The target was adenine methyltransferase.

Target sequence: MYTPDWCAQDMLDWFKPCGKVLDPCKGAGAFFDKMPDGAEWCEIREGRDFFEWREPMNWIVSNPPYSNFRVFLNHSFTVADNIVYLVPVKNVFSAYGMLKEVKEYGGIAGIRLYGGGARVGFPMGNAIGAVHFKRGHSGPCEMTHYTPNVGGNRLAPTQEQR

Starting binder: SSEQNRANAAEIAELERRLESADTPIAFIGTVNDMVVLYRRIAASGDRSPAARRHRAELSRLIDIGIKVLDRFDDGEFARHWRRRLARA

Predicted starting complex, target first:
Amino acid sequence: MYTPDWCAQDMLDWFKPCGKVLDPCKGAGAFFDKMPDGAEWCEIREGRDFFEWREPMNWIVSNPPYSNFRVFLNHSFTVADNIVYLVPVKNVFSAYGMLKEVKEYGGIAGIRLYGGGARVGFPMGNAIGAVHFKRGHSGPCEMTHYTPNVGGNRLAPTQEQR
Amino acid sequence: SSEQNRANAAEIAELERRLESADTPIAFIGTVNDMVVLYRRIAASGDRSPAARRHRAELSRLIDIGIKVLDRFDDGEFARHWRRRLARA
Repeated sequence: MYTPDWCAQDMLDWFKPCGKVLDPCKGAGAFFDKMPDGAEWCEIREGRDFFEWREPMNWIVSNPPYSNFRVFLNHSFTVADNIVYLVPVKNVFSAYGMLKEVKEYGGIAGIRLYGGGARVGFPMGNAIGAVHFKRGHSGPCEMTHYTPNVGGNRLAPTQEQR
Repeated sequence: SSEQNRANAAEIAELERRLESADTPIAFIGTVNDMVVLYRRIAASGDRSPAARRHRAELSRLIDIGIKVLDRFDDGEFARHWRRRLARA
């Protein structure tokens, strides 16, 4: 899955993963190359199978294969306390089976919207966001949006923080 | 070795117990994933003994049960994933 550099950078800047961080599908390194020193990675084409990963992590941040998203998400639930995946947002909300799994894990703490999928290589007509799944989360979901090239207009990354 | 085969047999018995007692989606799915991992580990060991063949066959049967249970709630994503991983073992 291709991730534009600006999108990976914004996700890492916004969510600020810390502690033990894993990129479970490194690909070309769009996320891993920007992570703190000591970050871990998996990539099946390089012989590191995420589905055999057992070490507990604090954060997972990546853009998993779209056609295999639920499989990646479920294993991620057994590995990390915080999971941020770039995904067509409707895919998270349209499957009751997945919502039950999310509820068992905790909940969705936030969604950062990037707009239409063409900007990040997803099919036309999909709203793309970074979805933050958090173990044990029972509160509301905070929604924010990325506003590129805003110059002197200083919108908060969250609507209420300045 | 017969020691490794006894360890594998014990692990399979535990995985079957976990599958039967799994009461949440994540626990059930995770148990099937662990069965697939064990299958692939046995296949990668190069052990061609009757015990190793029997263990792989037993794991394949249990994984099929897990797939059939999930097929009622899933569009086949887990089935395609696990079958692909077994075929590549």

All structures and binding effects described here were predicted by computation, and none was measured.

Grafting lysine in place of Ile26 onto the starting binder greatly loosened its predicted grip. The isoleucine had nestled against the target's Phe77, Glu101, Glu104 and Tyr105, and the variant had no reliable placement. Despite the nearby glutamates, this partly aromatic patch probably disfavored a buried charge.

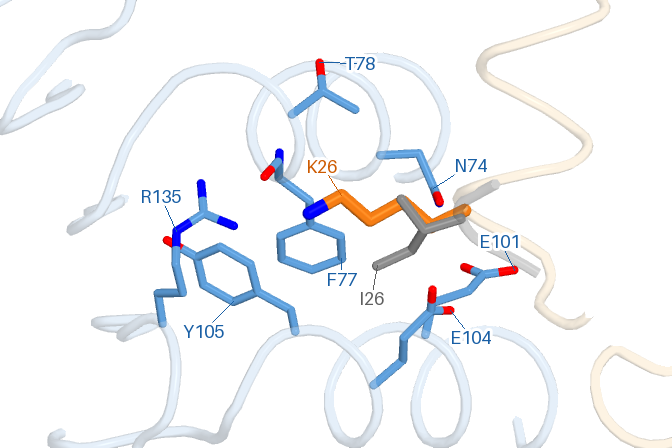
Lysine (orange) in place of Ile26 (gray), overlaid on the earlier pose beside target Phe77, Glu104 and Tyr105 (blue). In every panel, a dashed line is a polar contact in that particular model; the text counts only contacts that most of the models share.

Leucine in place of Ile26, aspartate in place of Glu77 and serine in place of Arg85 made the binder far inferior in predicted binding. No convincing complex emerged. On helix 4, Glu77 had hydrogen-bonded to the backbone of target Phe69 and Arg70, and Arg85 had paired with target Asp49. Shorter side chains may have fallen out of reach, though no substitution was isolated.

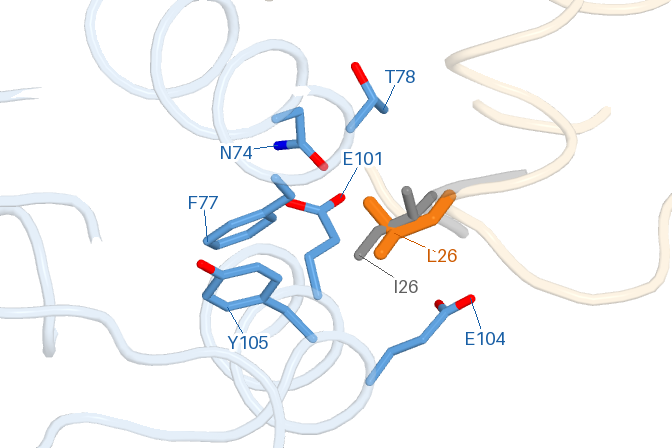
Leucine in place of Ile26, near target Phe77 and Tyr105.

For alanine in place of Asp74, the prediction was a large loss of affinity. This loop aspartate had formed a salt bridge with target Arg70, which a methyl group cannot do. The variant found no settled position, suggesting that the charge pair anchored the loop.

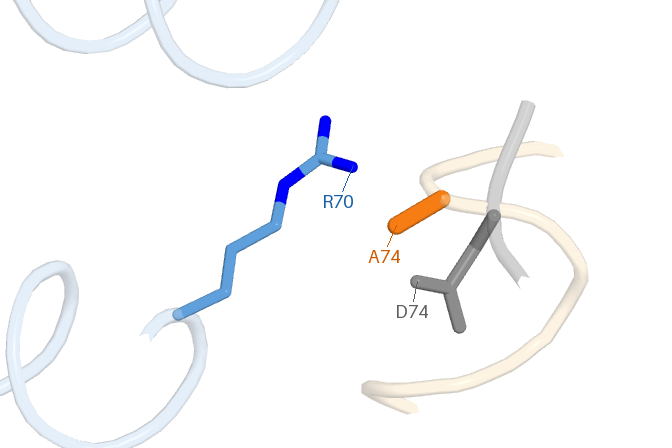
Alanine in place of Asp74, near target Arg70.

Valine in place of Ile26, isoleucine in place of Asn33 and tyrosine in place of Arg85 seemed to hurt modelled binding badly. The binding mode became uncertain. The damage could have come from the smaller side chain at position 26, from losing Asn33's hydrogen bond to the backbone of target Phe51, or from removing the charge opposite target Asp49.

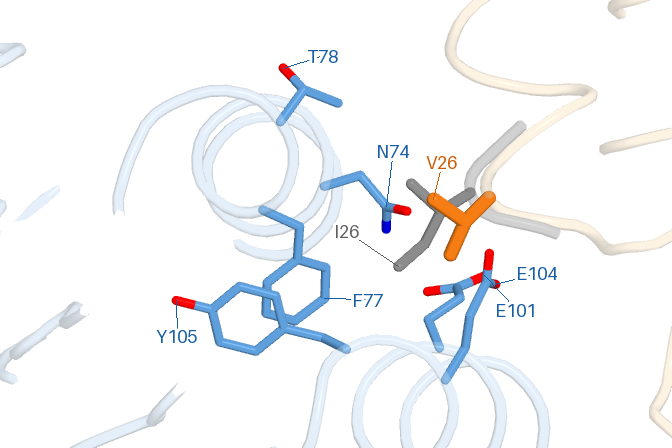
Valine in place of Ile26, overlaid on the earlier pose near target Phe77 and Tyr105.

Introducing serine in place of Pro25 improved the predicted grip, and this variant became the current lead. Proline, early in helix 2, had only grazed target Glu101 and Glu104. Serine hydrogen-bonded to target Lys100 and Glu104 and added a backbone bond to the latter. Its hydroxyl and free backbone NH probably outweighed the loss of binder Thr24's hydrogen bond to that glutamate.

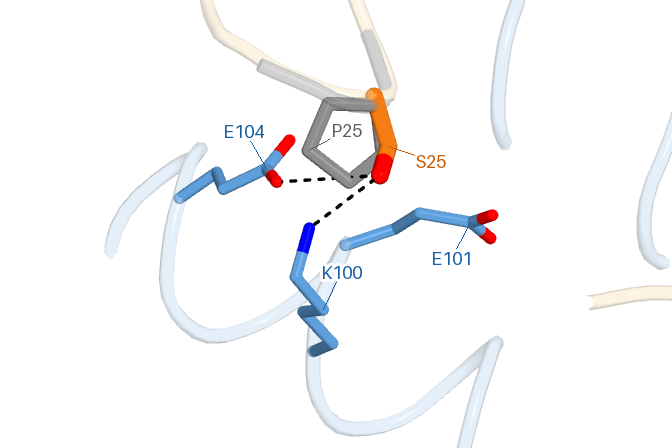
Serine in place of Pro25, near target Lys100, Glu101 and Glu104.

With valine in place of Ile12, glutamine in place of Asp34 and histidine in place of Phe78, the binder was predicted to be far inferior to the current lead. Position 12 made no lasting contact, while position 34 lost its salt bridge to target Arg54. His78 gained a hydrogen bond to target Glu101, but the binder's Thr24 and Ile26 lost some packing and Asn33 lost its hydrogen bond.

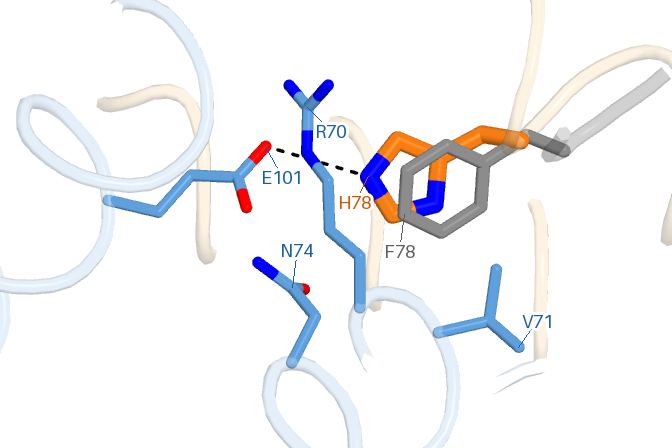
Histidine in place of Phe78, near target Arg70, Val71, Asn74 and Glu101.

Glutamine in place of Asp34, histidine in place of Phe78 and tyrosine in place of Trp82 gave a predicted gain of affinity, and all three were kept. Gln34 rested against target Arg54, His78 against target Arg70 and Val71, and Tyr82 brushed target Phe51. Binder Arg40 gained a salt bridge to target Glu52, although Ser25 lost its side-chain hydrogen bonds. Two substitutions were shared with the preceding variant, so the reversal could reflect adding Tyr82, retaining Ile12, or both.

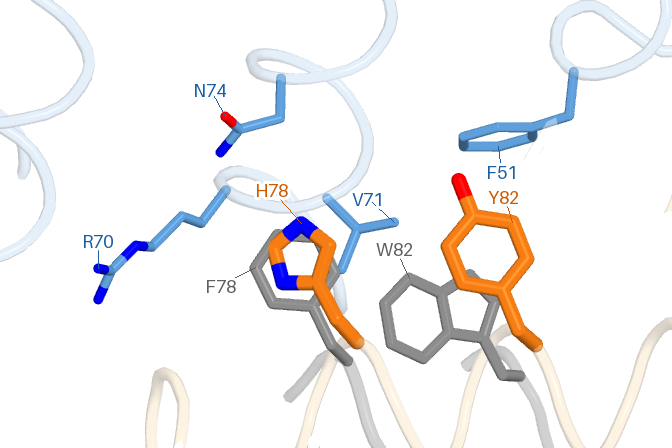
Histidine in place of Phe78 and tyrosine in place of Trp82, near target Phe51, Arg70 and Val71.

Adding valine in place of Thr24 and methionine in place of Gln34 sharply weakened the computed grip. The original residues had lain against target Glu104 and Arg54, respectively, and the variant could not be placed with confidence. Nonpolar replacements may have suited those charged neighbors poorly.

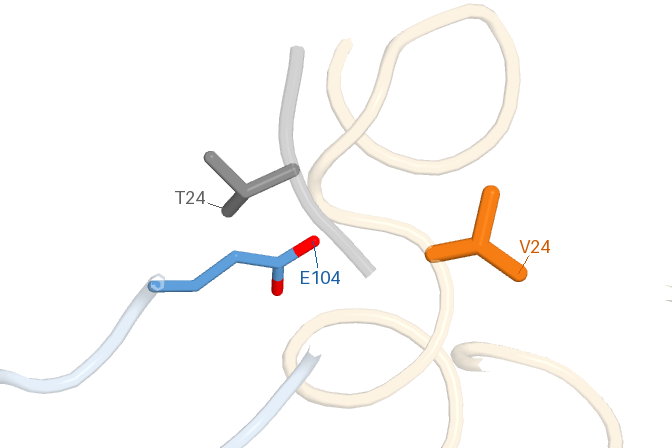
Valine in place of Thr24, overlaid on the earlier pose near target Glu104.

Lysine in place of Val37 left the binder far below the current lead in predicted binding. Valine, on helix 2, had sat against target Glu52. Lysine offered a complementary charge yet yielded no dependable complex, perhaps because its long chain crowded a site already served by binder Arg40.

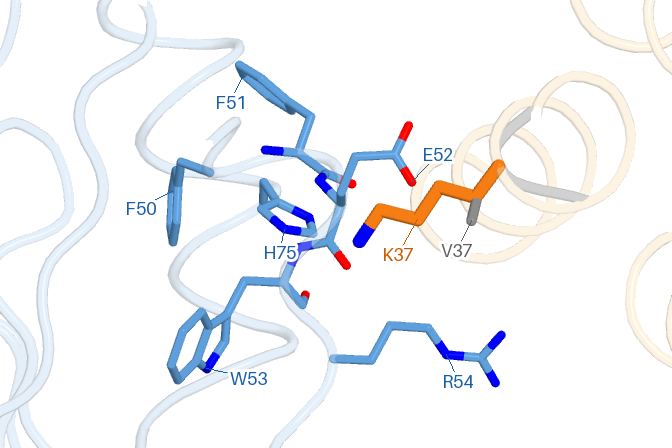
Lysine in place of Val37, overlaid on the earlier pose near target Glu52 and Arg54.

For leucine in place of Ile67 and arginine in place of Asp75, predicted affinity rose, and both joined the current lead. Neither position touched the target steadily, before or after. Binder Asp74 regained its salt bridge to target Arg70 and His78 bonded to target Asn74, while binder Phe73 lost contact with that arginine. Any benefit was presumably indirect.

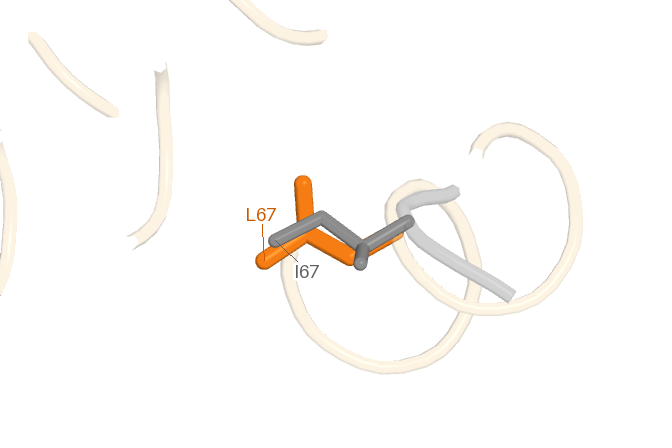
Leucine in place of Ile67, with no target residue close enough to draw.

Lysine in place of Asn33 appeared very harmful to modelled binding. The asparagine's short amide had hydrogen-bonded to the backbone of target Phe51. A longer, charged side chain probably could not reproduce that geometry, and no clear binding mode remained.

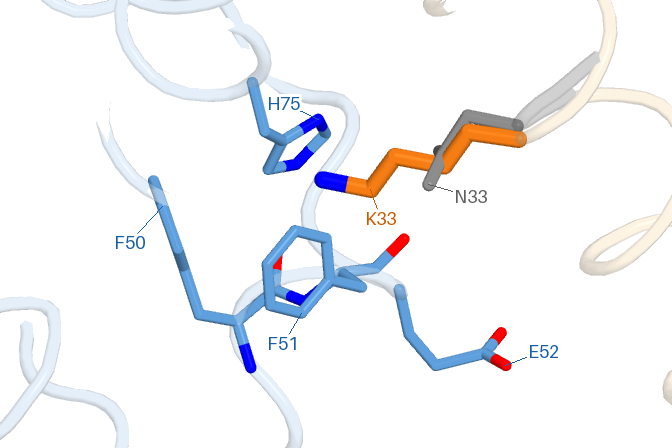
Lysine in place of Asn33, overlaid on the earlier pose near target Phe51 and His75.

Tyrosine in place of Glu77, tyrosine in place of His78 and lysine in place of Arg85 seemed to hurt predicted binding severely. Both tyrosines lay against target Arg70 and Val71, and Tyr78 hydrogen-bonded to target Arg70 and Glu101. Lysine, however, lost the arginine's salt bridges to target Asp49 and Glu52 and only skimmed target Phe51. Binder Arg40 also lost its salt bridge, so the added aromatic contacts may not have repaid the broken charge pairs.

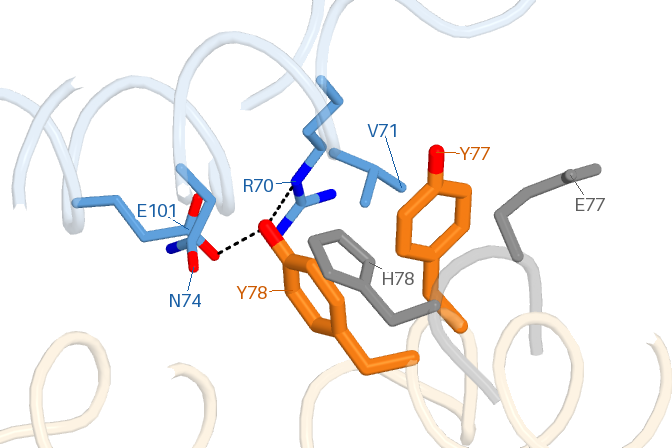
Tyrosines in place of His78 and Glu77, near target Arg70, Val71, Asn74 and Glu101.

Grafting serine in place of Asn33 and histidine in place of Phe73 onto the current lead greatly loosened its predicted grip. Ser33 bonded to target Arg54 instead of Phe51, and His73 replaced packing against target Glu101 with a hydrogen bond. Meanwhile, binder Ile29 lost its packing against target Asn74, and His78 its bond to it. The new polar contacts apparently did not compensate.

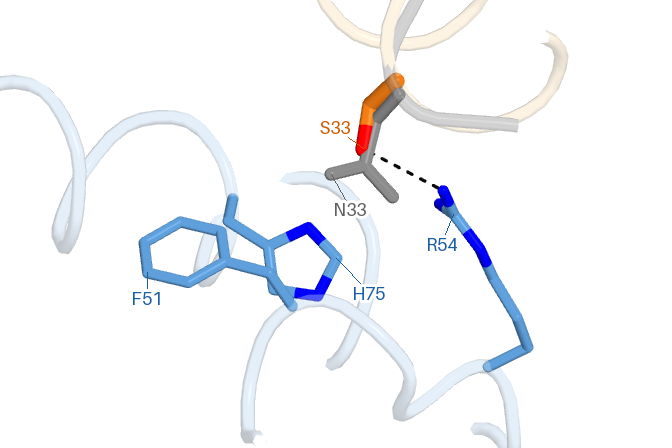
Serine in place of Asn33, near target Phe51, Arg54 and His75.

Threonine in place of Ser25 and glutamate in place of Asp74 made the binder far inferior to the current lead in computed binding. Thr25 added contacts with target Glu101 and Glu104, but Glu74 lost hold of target Arg70, which paired with binder Glu77 instead. Alongside the alanine variant, this hinted that position 74 needed aspartate's length as well as its charge, though threonine may have contributed.

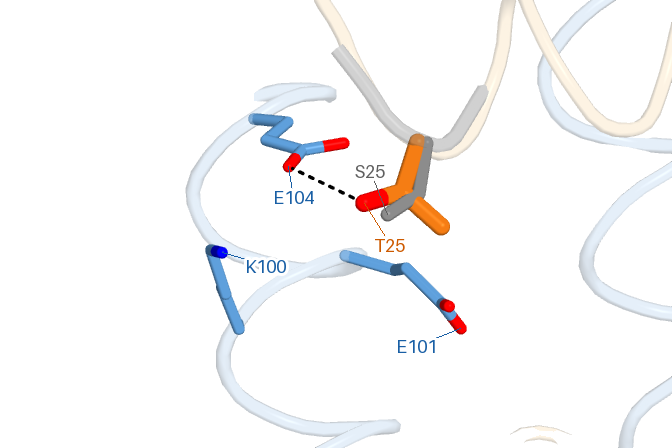
Threonine in place of Ser25, near target Lys100, Glu101 and Glu104.

For threonine in place of His81, the prediction was a loss of affinity. The histidine, on helix 4, had touched both target Phe51 and Val71, whereas threonine reached only the valine. Binder Tyr82 gained contact with target Phe51 but apparently could not make up for the missing ring.

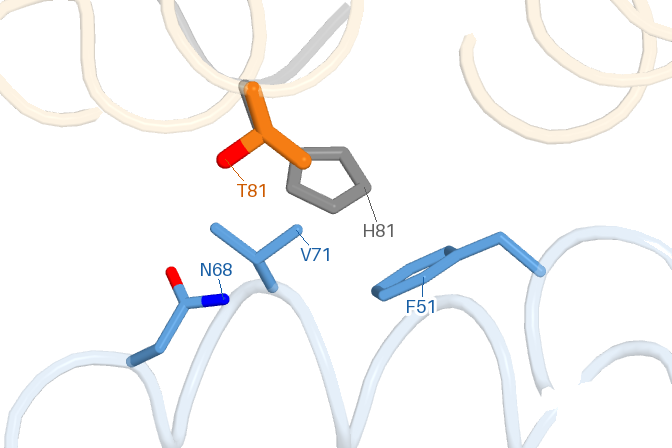
Threonine in place of His81, near target Phe51, Asn68 and Val71.

Arginine in place of His81, phenylalanine in place of Tyr82 and glutamate in place of Arg84 seemed to damage modelled binding heavily. No trustworthy arrangement was found. Tyr82 had only brushed the target and Arg84 had made no lasting contact, so disruption of His81's packing was a plausible but unproven cause.

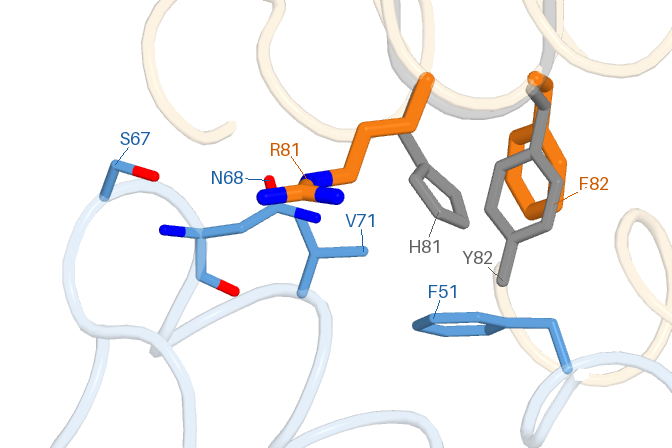
Arginine in place of His81 and phenylalanine in place of Tyr82, overlaid on the earlier pose near target Phe51 and Val71.

Grafting tyrosine in place of His78, on its own, greatly loosened the predicted grip. Tyrosine exchanged the histidine's hydrogen bond to target Asn74 for bonds to target Arg70 and Glu101. Elsewhere, binder Arg40 and Arg85 both lost their salt bridges to target Glu52, and binder Phe73 lost its packing. The larger ring may have shifted the binder, gaining local contacts at the expense of distant ones.

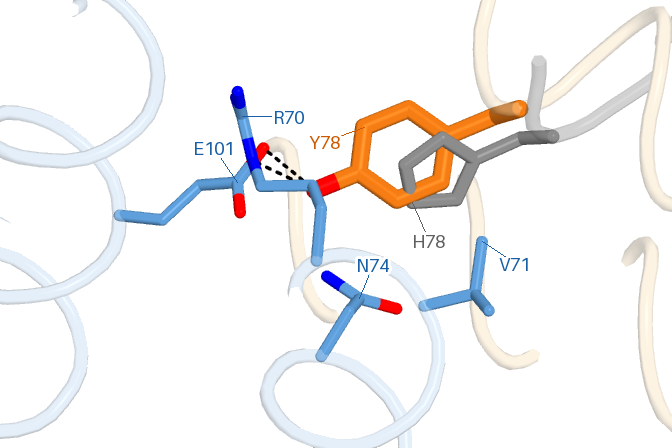
Tyrosine in place of His78, near target Arg70, Val71, Asn74 and Glu101.

The best design carried Ser25, Gln34, Leu67, Arg75, His78 and Tyr82. It had a confidently modelled interface and was predicted to bind far better than the starting binder.

Final sequence: SSEQNRANAAEIAELERRLESADTSIAFIGTVNQMVVLYRRIAASGDRSPAARRHRAELSRLIDIGLKVLDRFDRGEHARHYRRRLARA

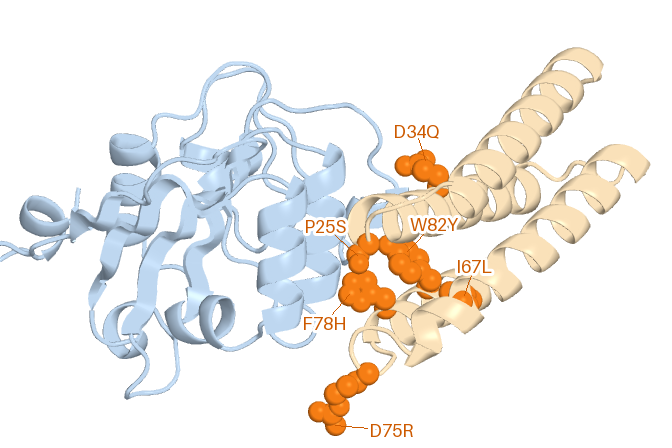
The final complex, with the target pale blue, the binder pale orange and the substituted side chains as orange spheres.

The predictions favored a binder that held this target through helix 2, helix 4 and the loops leading into them. On helix 2, they favored serine at position 25 with its backbone bonded to target Glu104, isoleucine at 26 against target Phe77 and Tyr105, asparagine at 33 for the backbone of target Phe51, and a compact valine at 37. In the loop before helix 4, they preferred aspartate at 74 opposite target Arg70. On helix 4, the best design used histidine at 78 against target Arg70, Val71 and Asn74, and histidine at 81 across target Phe51 and Val71. Arginines at 40 and 85 paired with target Glu52, and the latter also with target Asp49.

The predictions argued against lysine at binder positions 26, 33 or 37, alanine at 74, tyrosine at 78 and threonine at 81. More generally, they disfavored new local contacts that came at the cost of established salt bridges and packing elsewhere.